The starting design is a nanobody (VHH) modelled against a DNA-binding response regulator of the OmpR family from Inhella, possibly a single domain of that protein. All structures and effects on binding here are computed, not measured, and may be mistaken.

Target sequence: MTLLSLSSADPDLSQLLQAASASGALVAHTSDPEQAQRWLDTLAPDLLLTEASLFARLRTPTCPVLNWTGDARQTRHQLQAWLPALQSSAVVTVLGDVEADLQLGVVRHRTPDGLRRQAAVPAQELRLMIALMRRAGRVVSRGELLDSVWPVHAKPLPRTVDQTVRRLRVGLQPLGLAERLRSLRGLGYRFDPL

Starting nanobody: DVQLVESGGGSVQAGGSLRLSCAASGRTSINGLRAWFRQAPGKEREFVVAIDLKSGSASYADSVKGRFTISVDNAKDTVYLQMNSLKPEDTAVYYCAAMDLKSQYLSPFQYWGLGTQVTVSS

Predicted complex (target, then binder):
Amino acid sequence: MTLLSLSSADPDLSQLLQAASASGALVAHTSDPEQAQRWLDTLAPDLLLTEASLFARLRTPTCPVLNWTGDARQTRHQLQAWLPALQSSAVVTVLGDVEADLQLGVVRHRTPDGLRRQAAVPAQELRLMIALMRRAGRVVSRGELLDSVWPVHAKPLPRTVDQTVRRLRVGLQPLGLAERLRSLRGLGYRFDPL
Amino acid sequence: DVQLVESGGGSVQAGGSLRLSCAASGRTSINGLRAWFRQAPGKEREFVVAIDLKSGSASYADSVKGRFTISVDNAKDTVYLQMNSLKPEDTAVYYCAAMDLKSQYLSPFQYWGLGTQVTVSS
């Protein structure tokens, strides 16, 4: 999927475009309407994201055009129709020495000796990791995880939580974080800070 | 239905000024984009300026930047184009256009005026 962006510089837009790239889009950005027109004429993009006033300077594109209004949360939600791997969460989640980066699809660990390790984590496991990190040190039941991580209309079987935790633990092993993910029999799961 | 009516066109000498008006009437609130386009004889219609009525953000064609200024009177639902330092190359029919920005997707301008003639003599 090829995404073109035409807008003035905006840090929230830049972060959103990086998240789209991390989710598998080929992304090109410019603030110059003439450059955008050249790309529209030569690249046949799947989607254009632009400000309305800059769109007025273009010959009508053959692809759909999303209106960038400056609202990165709204635009991220709209892009999910085009990029299903793009998550609704826009932020890096930090818990001390651990970062979960939904934009890049990675977990990072800064070891006590200052080395930085990272590993790719699939989107479902990453959402589970974020839910546990936001509740660090607290036992989180399977029911709470189901409600926090999965959509209401797509409720999975309870064992899906256990399978997702298992895959997350495997993904955390290269980072030295697998032992901080605790299973508490009969109660749920916990991610330990520090 | 929305109707756009241009006025203020005419003839001036090079270096002169004109002020165009575009009044919107009819069915309700185009919260959106207003623009001026122009078409000289034998040429394709070209973009002049657009303004987003909500944000106030405007974009000018390079050929008119610094000479033309767009402004809005929301109480009268009217957009103005102040044209200064006019050149013979500015001779054209000037069209007002409007785009409804209620959709998350942008589409071509839906509403157009009939145009007003501007003639700049050397």

Numbering runs sequentially along each chain, not by an antibody scheme. The nanobody covers a helical stretch of the target, A52 to R57, and the neighboring strand, V65 to N67. In CDR3, binder L106 rests against target A52, F55, V65 and N67. The backbones of binder L106 and Q104 hydrogen-bond to those of target V65 and N67, respectively. Binder Q104 also hydrogen-bonds to target Q78, and binder Y105 to target W82.

Along the helix, binder L33, F47, M99, L101 and F109 supply nonpolar contacts. Target R57 forms hydrogen bonds with binder S59 and the Y60 backbone, and a salt bridge with binder D62. Every replacement below is in the nanobody, and each variant is compared with the baseline, the best design up to that point.

S107K, in CDR3, comes out ahead in the prediction. Serine and lysine both only graze target F55, while binder Q104 gains a contact with target L66. The benefit may be a small adjustment of the loop, since the lysine finds no partner of its own. K107 joins the baseline.

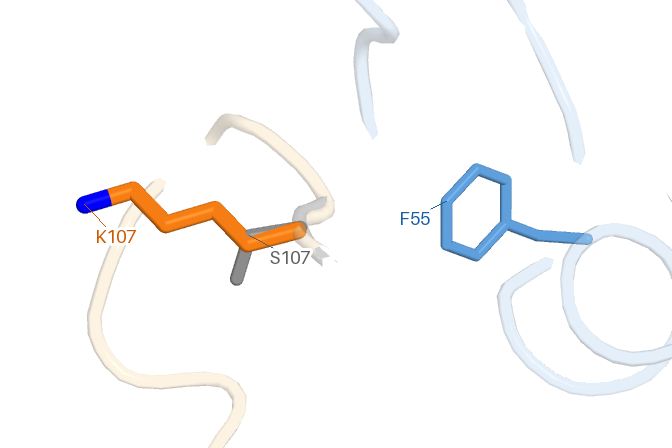
S107K beside target F55, with the old side chain in gray, the new one in orange and target residues in blue. Only one of the repeated predictions is pictured each time, with dashes for its possible hydrogen bonds; the text follows the consensus of the predictions, so the two can differ.

A50I and D52S in CDR2, with L101R and F109Y in CDR3, are expected to reduce affinity greatly. The variant has no reliable placement on the target. In the baseline, binder L101 and F109 lie against target A52 and A56, while binder A50 and D52 brush the same helix. Added charge, polarity or bulk could each disturb this close fit, and the four effects cannot be separated. None is kept.

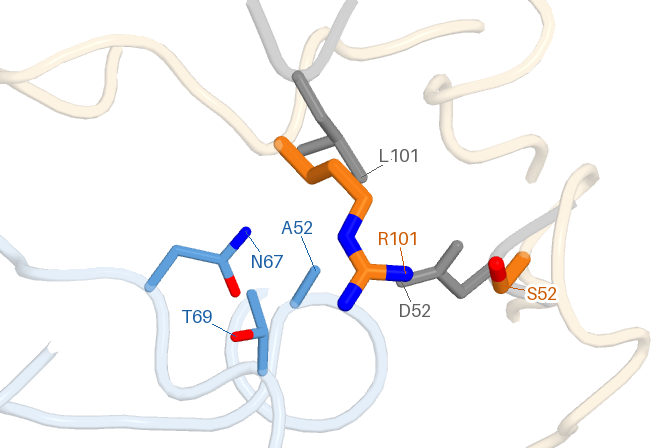
L101R and D52S near target A52, N67 and T69, with the variant overlaid on the earlier pose.

S55T, in CDR2, leaves the prediction essentially level. Neither residue holds a lasting contact with the target, so the added methyl group appears to have little to act on. The baseline keeps serine.

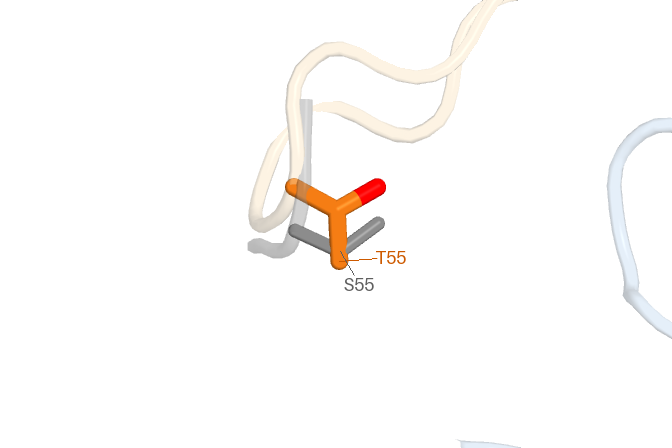
S55T, with no target residue near enough to draw.

The combination of L33F, S57A, S59N and F109L is far inferior by the score. In CDR1, F33 contacts target A52 and A56, where leucine met A52 and S53. The smaller L109 gives up its hold on target A56, and A57 only skims target S53. Binder N59 meets target S53 and L54 and hydrogen-bonds to R57, but binder D62 loses its salt bridge to that arginine. The losses plausibly outweigh the new contacts, and the set is dropped.

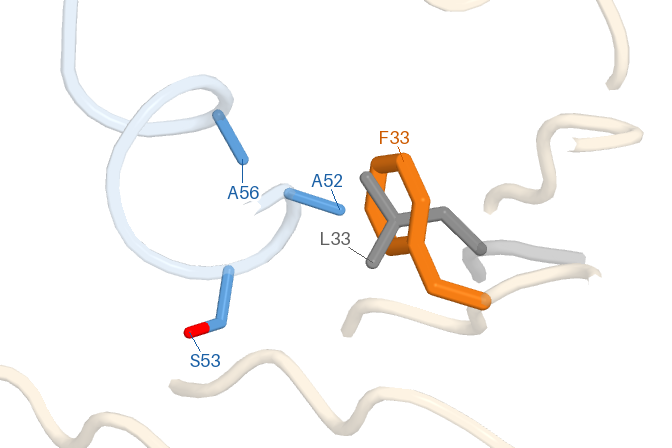
L33F with target A52, S53 and A56.

A58T, in CDR2, is computed to be favorable. Alanine has no stable target contact, and threonine touches target S53 only lightly, but the adjacent binder S57 gains a hydrogen bond to S53. The branched side chain may help position its neighbor. T58 is carried forward.

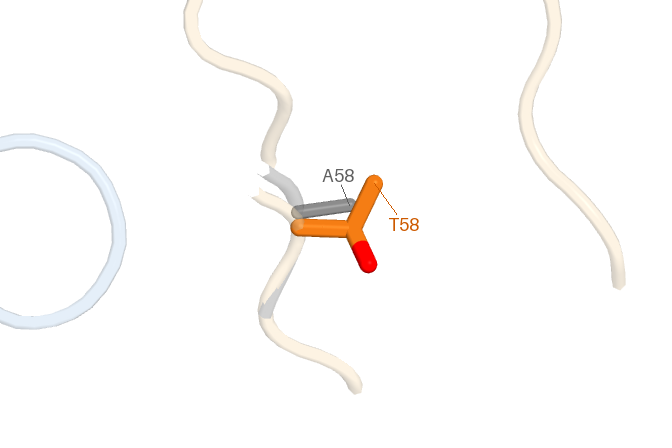
A58T, with no target residue within drawing range.

Together, S57Y, Y105L, L106I and P108A fall far behind in the prediction. No dependable complex emerges. The set removes the serine that bonds to target S53 and the tyrosine that bonds to target W82. It also changes the shape of binder residue 106, which lies between the target's helix and strand, and replaces a proline that may stiffen CDR3. Any of these could matter, and the baseline stands.

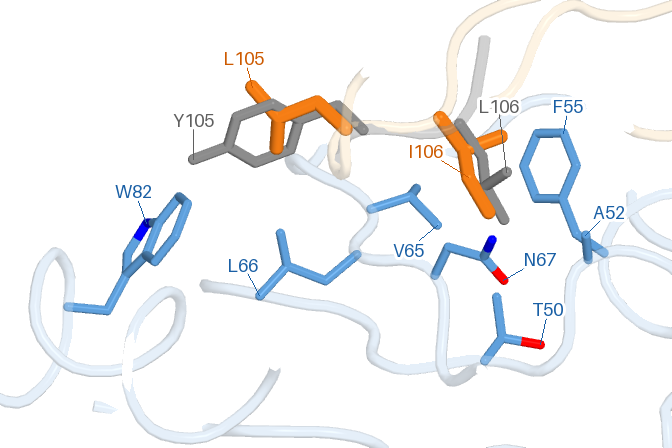
L106I and Y105L among target T50, A52, F55, V65, L66, N67 and W82.

L106W on its own is expected to reduce affinity sharply. Leucine fits against target A52, F55, V65 and N67 while pairing its backbone with V65, whereas the tryptophan variant finds no convincing pose. Both side chains are hydrophobic, so the likely problem is an indole too large for the space. Leucine stays.

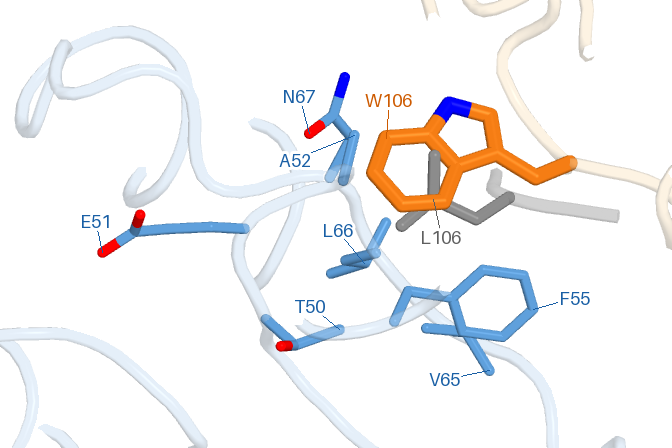
L106W superimposed on the earlier pose, among target T50, E51, A52, F55, V65, L66 and N67.

A variant with D52E, S57R, T58R and L101S is computed to be unfavorable. Binder R57 loses serine's hydrogen bond and only brushes target E51 and S53, while E52 and R58 make no lasting contact. Position 101 trades its nonpolar contact with target A52 for a backbone hydrogen bond to N67. Binder S103 gains one to N67 too, but binder Q104 loses its bond to target Q78. The new polar contacts apparently do not cover the losses, and nothing is retained.

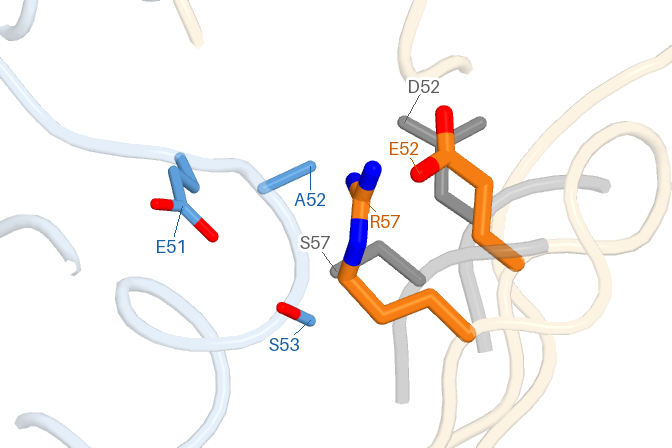
S57R and D52E near target E51, A52 and S53.

S59T, in CDR2, is inferior by the score. Threonine preserves serine's contact with target S53 and also leans on and hydrogen-bonds to target R57. However, binder S57 loses its bond to target S53, and binder Q104 its contact with target L66. A local gain seems to cost more elsewhere, so serine remains.

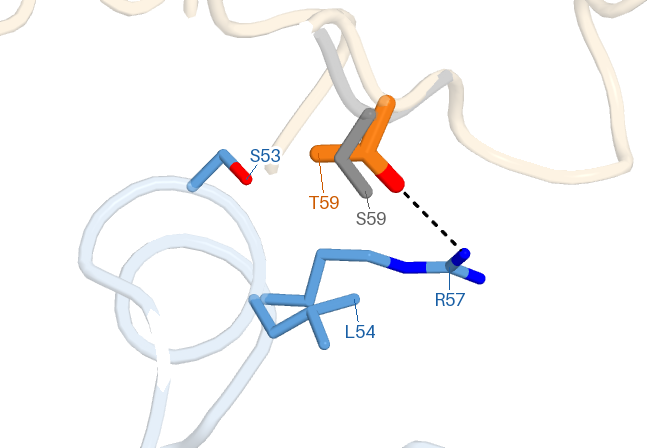
S59T with target S53, L54 and R57.

S59D also comes out behind in the prediction. Aspartate still meets target S53 and adds a salt bridge to target R57, yet the bond from binder S57 to target S53 disappears again. That shared loss suggests that side chains larger than serine unsettle this part of CDR2, even when the charge is complementary. The baseline is unchanged.

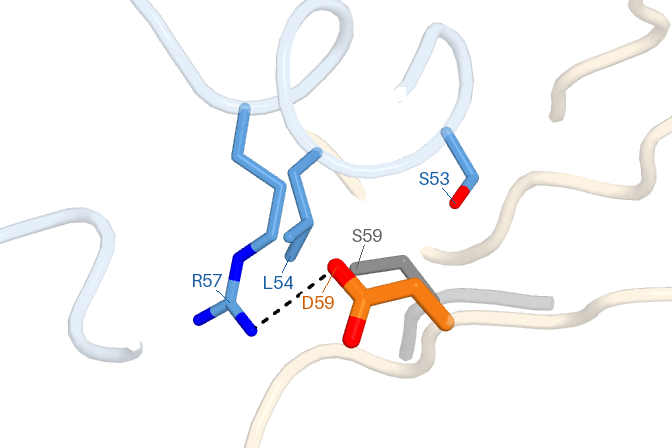
S59D with target S53, L54 and R57.

A50K is computed to be strongly unfavorable. In the baseline, the methyl group of binder A50 sits against target S53, and with lysine the nanobody has no well-defined placement. There is probably little room for a long, charged side chain here. It is not adopted.

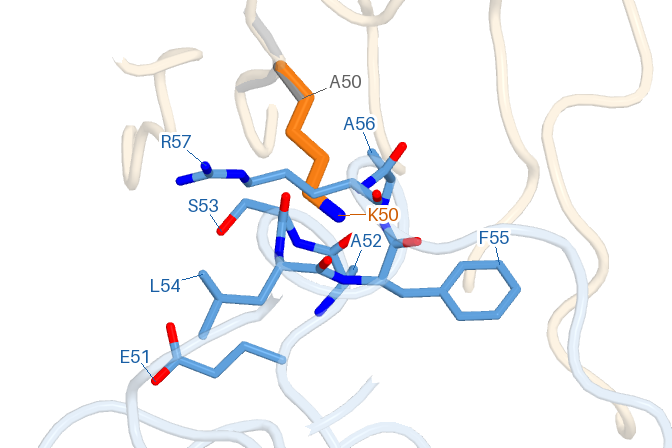
A50K laid over the earlier pose, beside target residues E51 through R57.

With A50Y, affinity is likewise expected to drop steeply. The snug alanine contact with target S53 again gives way to an uncertain pose. Because an uncharged ring fares as poorly as lysine, size is the simpler explanation. Alanine is retained.

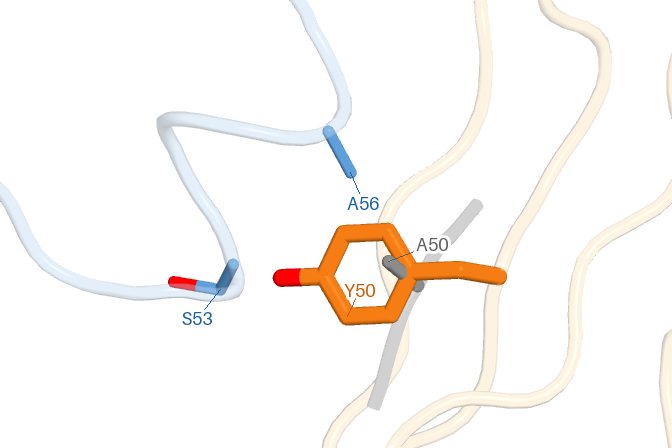
A50Y near target S53 and A56.

G32S, S55T, S57K and Q104G together are expected to enhance affinity. Binder K57 exchanges serine's hydrogen bond to target S53 for a salt bridge with target E51. G104 gives up the side-chain contacts with target L66 and Q78 but keeps the backbone bond to N67, and binder L106 now reaches L66. Position 32 stays away from the target, and T55, neutral when tried alone, just grazes target T69. The salt bridge and the leucine's wider contact are plausible contributors, though neither is isolated. All four replacements enter the baseline.

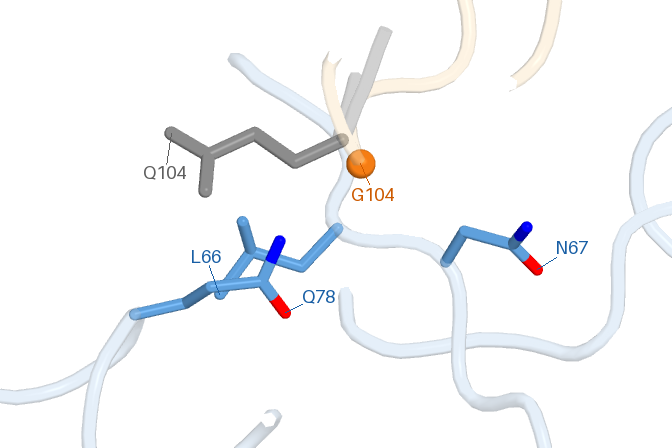
Q104G with target L66, N67 and Q78.

The set I30S, K54G, M99G and K107G lands far behind in the prediction. Positions 30 and 54 have no stable target contact before or after, but the CDR3 glycines remove the packing of M99 and the light touch of K107 on target F55. The nanobody shifts, losing the contacts of binder S59 and D62 with target R57 and the bond from binder Y105 to target W82. Lost packing and a more flexible loop may both contribute. The set is discarded.

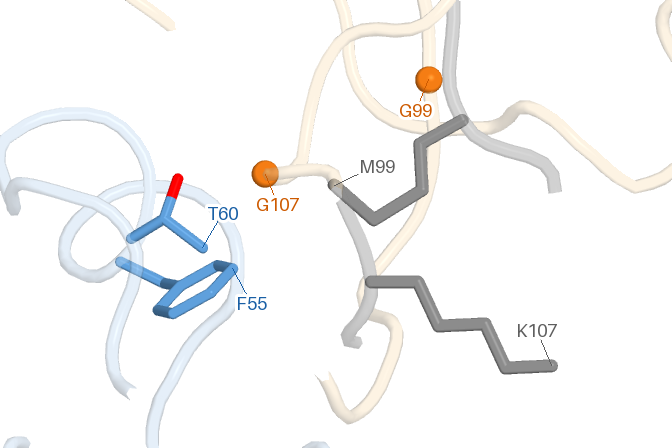
M99G and K107G near target F55 and T60.

L33Q, A50F, G104S and Y105M make a variant that is much inferior by the score. Binder F50 spreads over target A52, S53 and A56, but Q33 retains only a faint touch on A52. S104 keeps the backbone bond to target N67 and reaches Q78. M105 contacts target P64, V65, L66 and W82 without tyrosine's hydrogen bond. Binder L106 gains target T50 but loses L66, and binder S59 and L101 come away from target R57 and A52, respectively. Crowding at position 50 would fit the earlier results, although the other replacements may share the cost. None is carried forward.

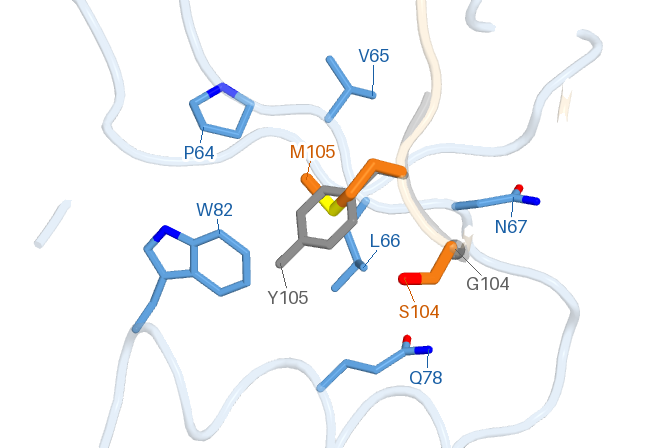
Y105M and G104S with target P64, V65, L66, N67, Q78 and W82.

The best design overall carries G32S, S55T, S57K, A58T, Q104G and S107K. It comes out far ahead of the starting nanobody in the prediction, and its interface is modelled with confidence.

Final nanobody: DVQLVESGGGSVQAGGSLRLSCAASGRTSINSLRAWFRQAPGKEREFVVAIDLKTGKTSYADSVKGRFTISVDNAKDTVYLQMNSLKPEDTAVYYCAAMDLKSGYLKPFQYWGLGTQVTVSS

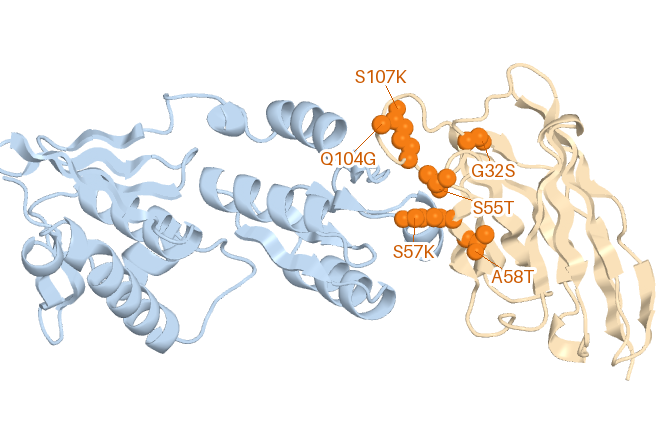
The whole final complex, with the target in pale blue, the binder in pale orange and side chains that differ from the start as orange spheres.

For this target, the predictions favor a CDR3 that pairs with the strand, through backbone bonds from binder positions 104 and 106 to target N67 and V65. Leucine suits position 106, between target A52, F55 and the strand, while glycine suffices at 104. The best design also keeps binder Y105 bonded to target W82, P108 against target T60, and a nonpolar cover of L33, F47, M99, L101 and F109 over the helix, though these were never varied singly.

Around that core, the predictions favor binder K57 and D62 opposite target E51 and R57, with threonine at binder position 58 and lysine at 107 apparently helping indirectly. Binder positions 50 and 59 do best small, as alanine and serine. The changes to avoid are bulk at 50 or 106, stripping away the packing on target F55 and A56, and adding a contact at the expense of those around it.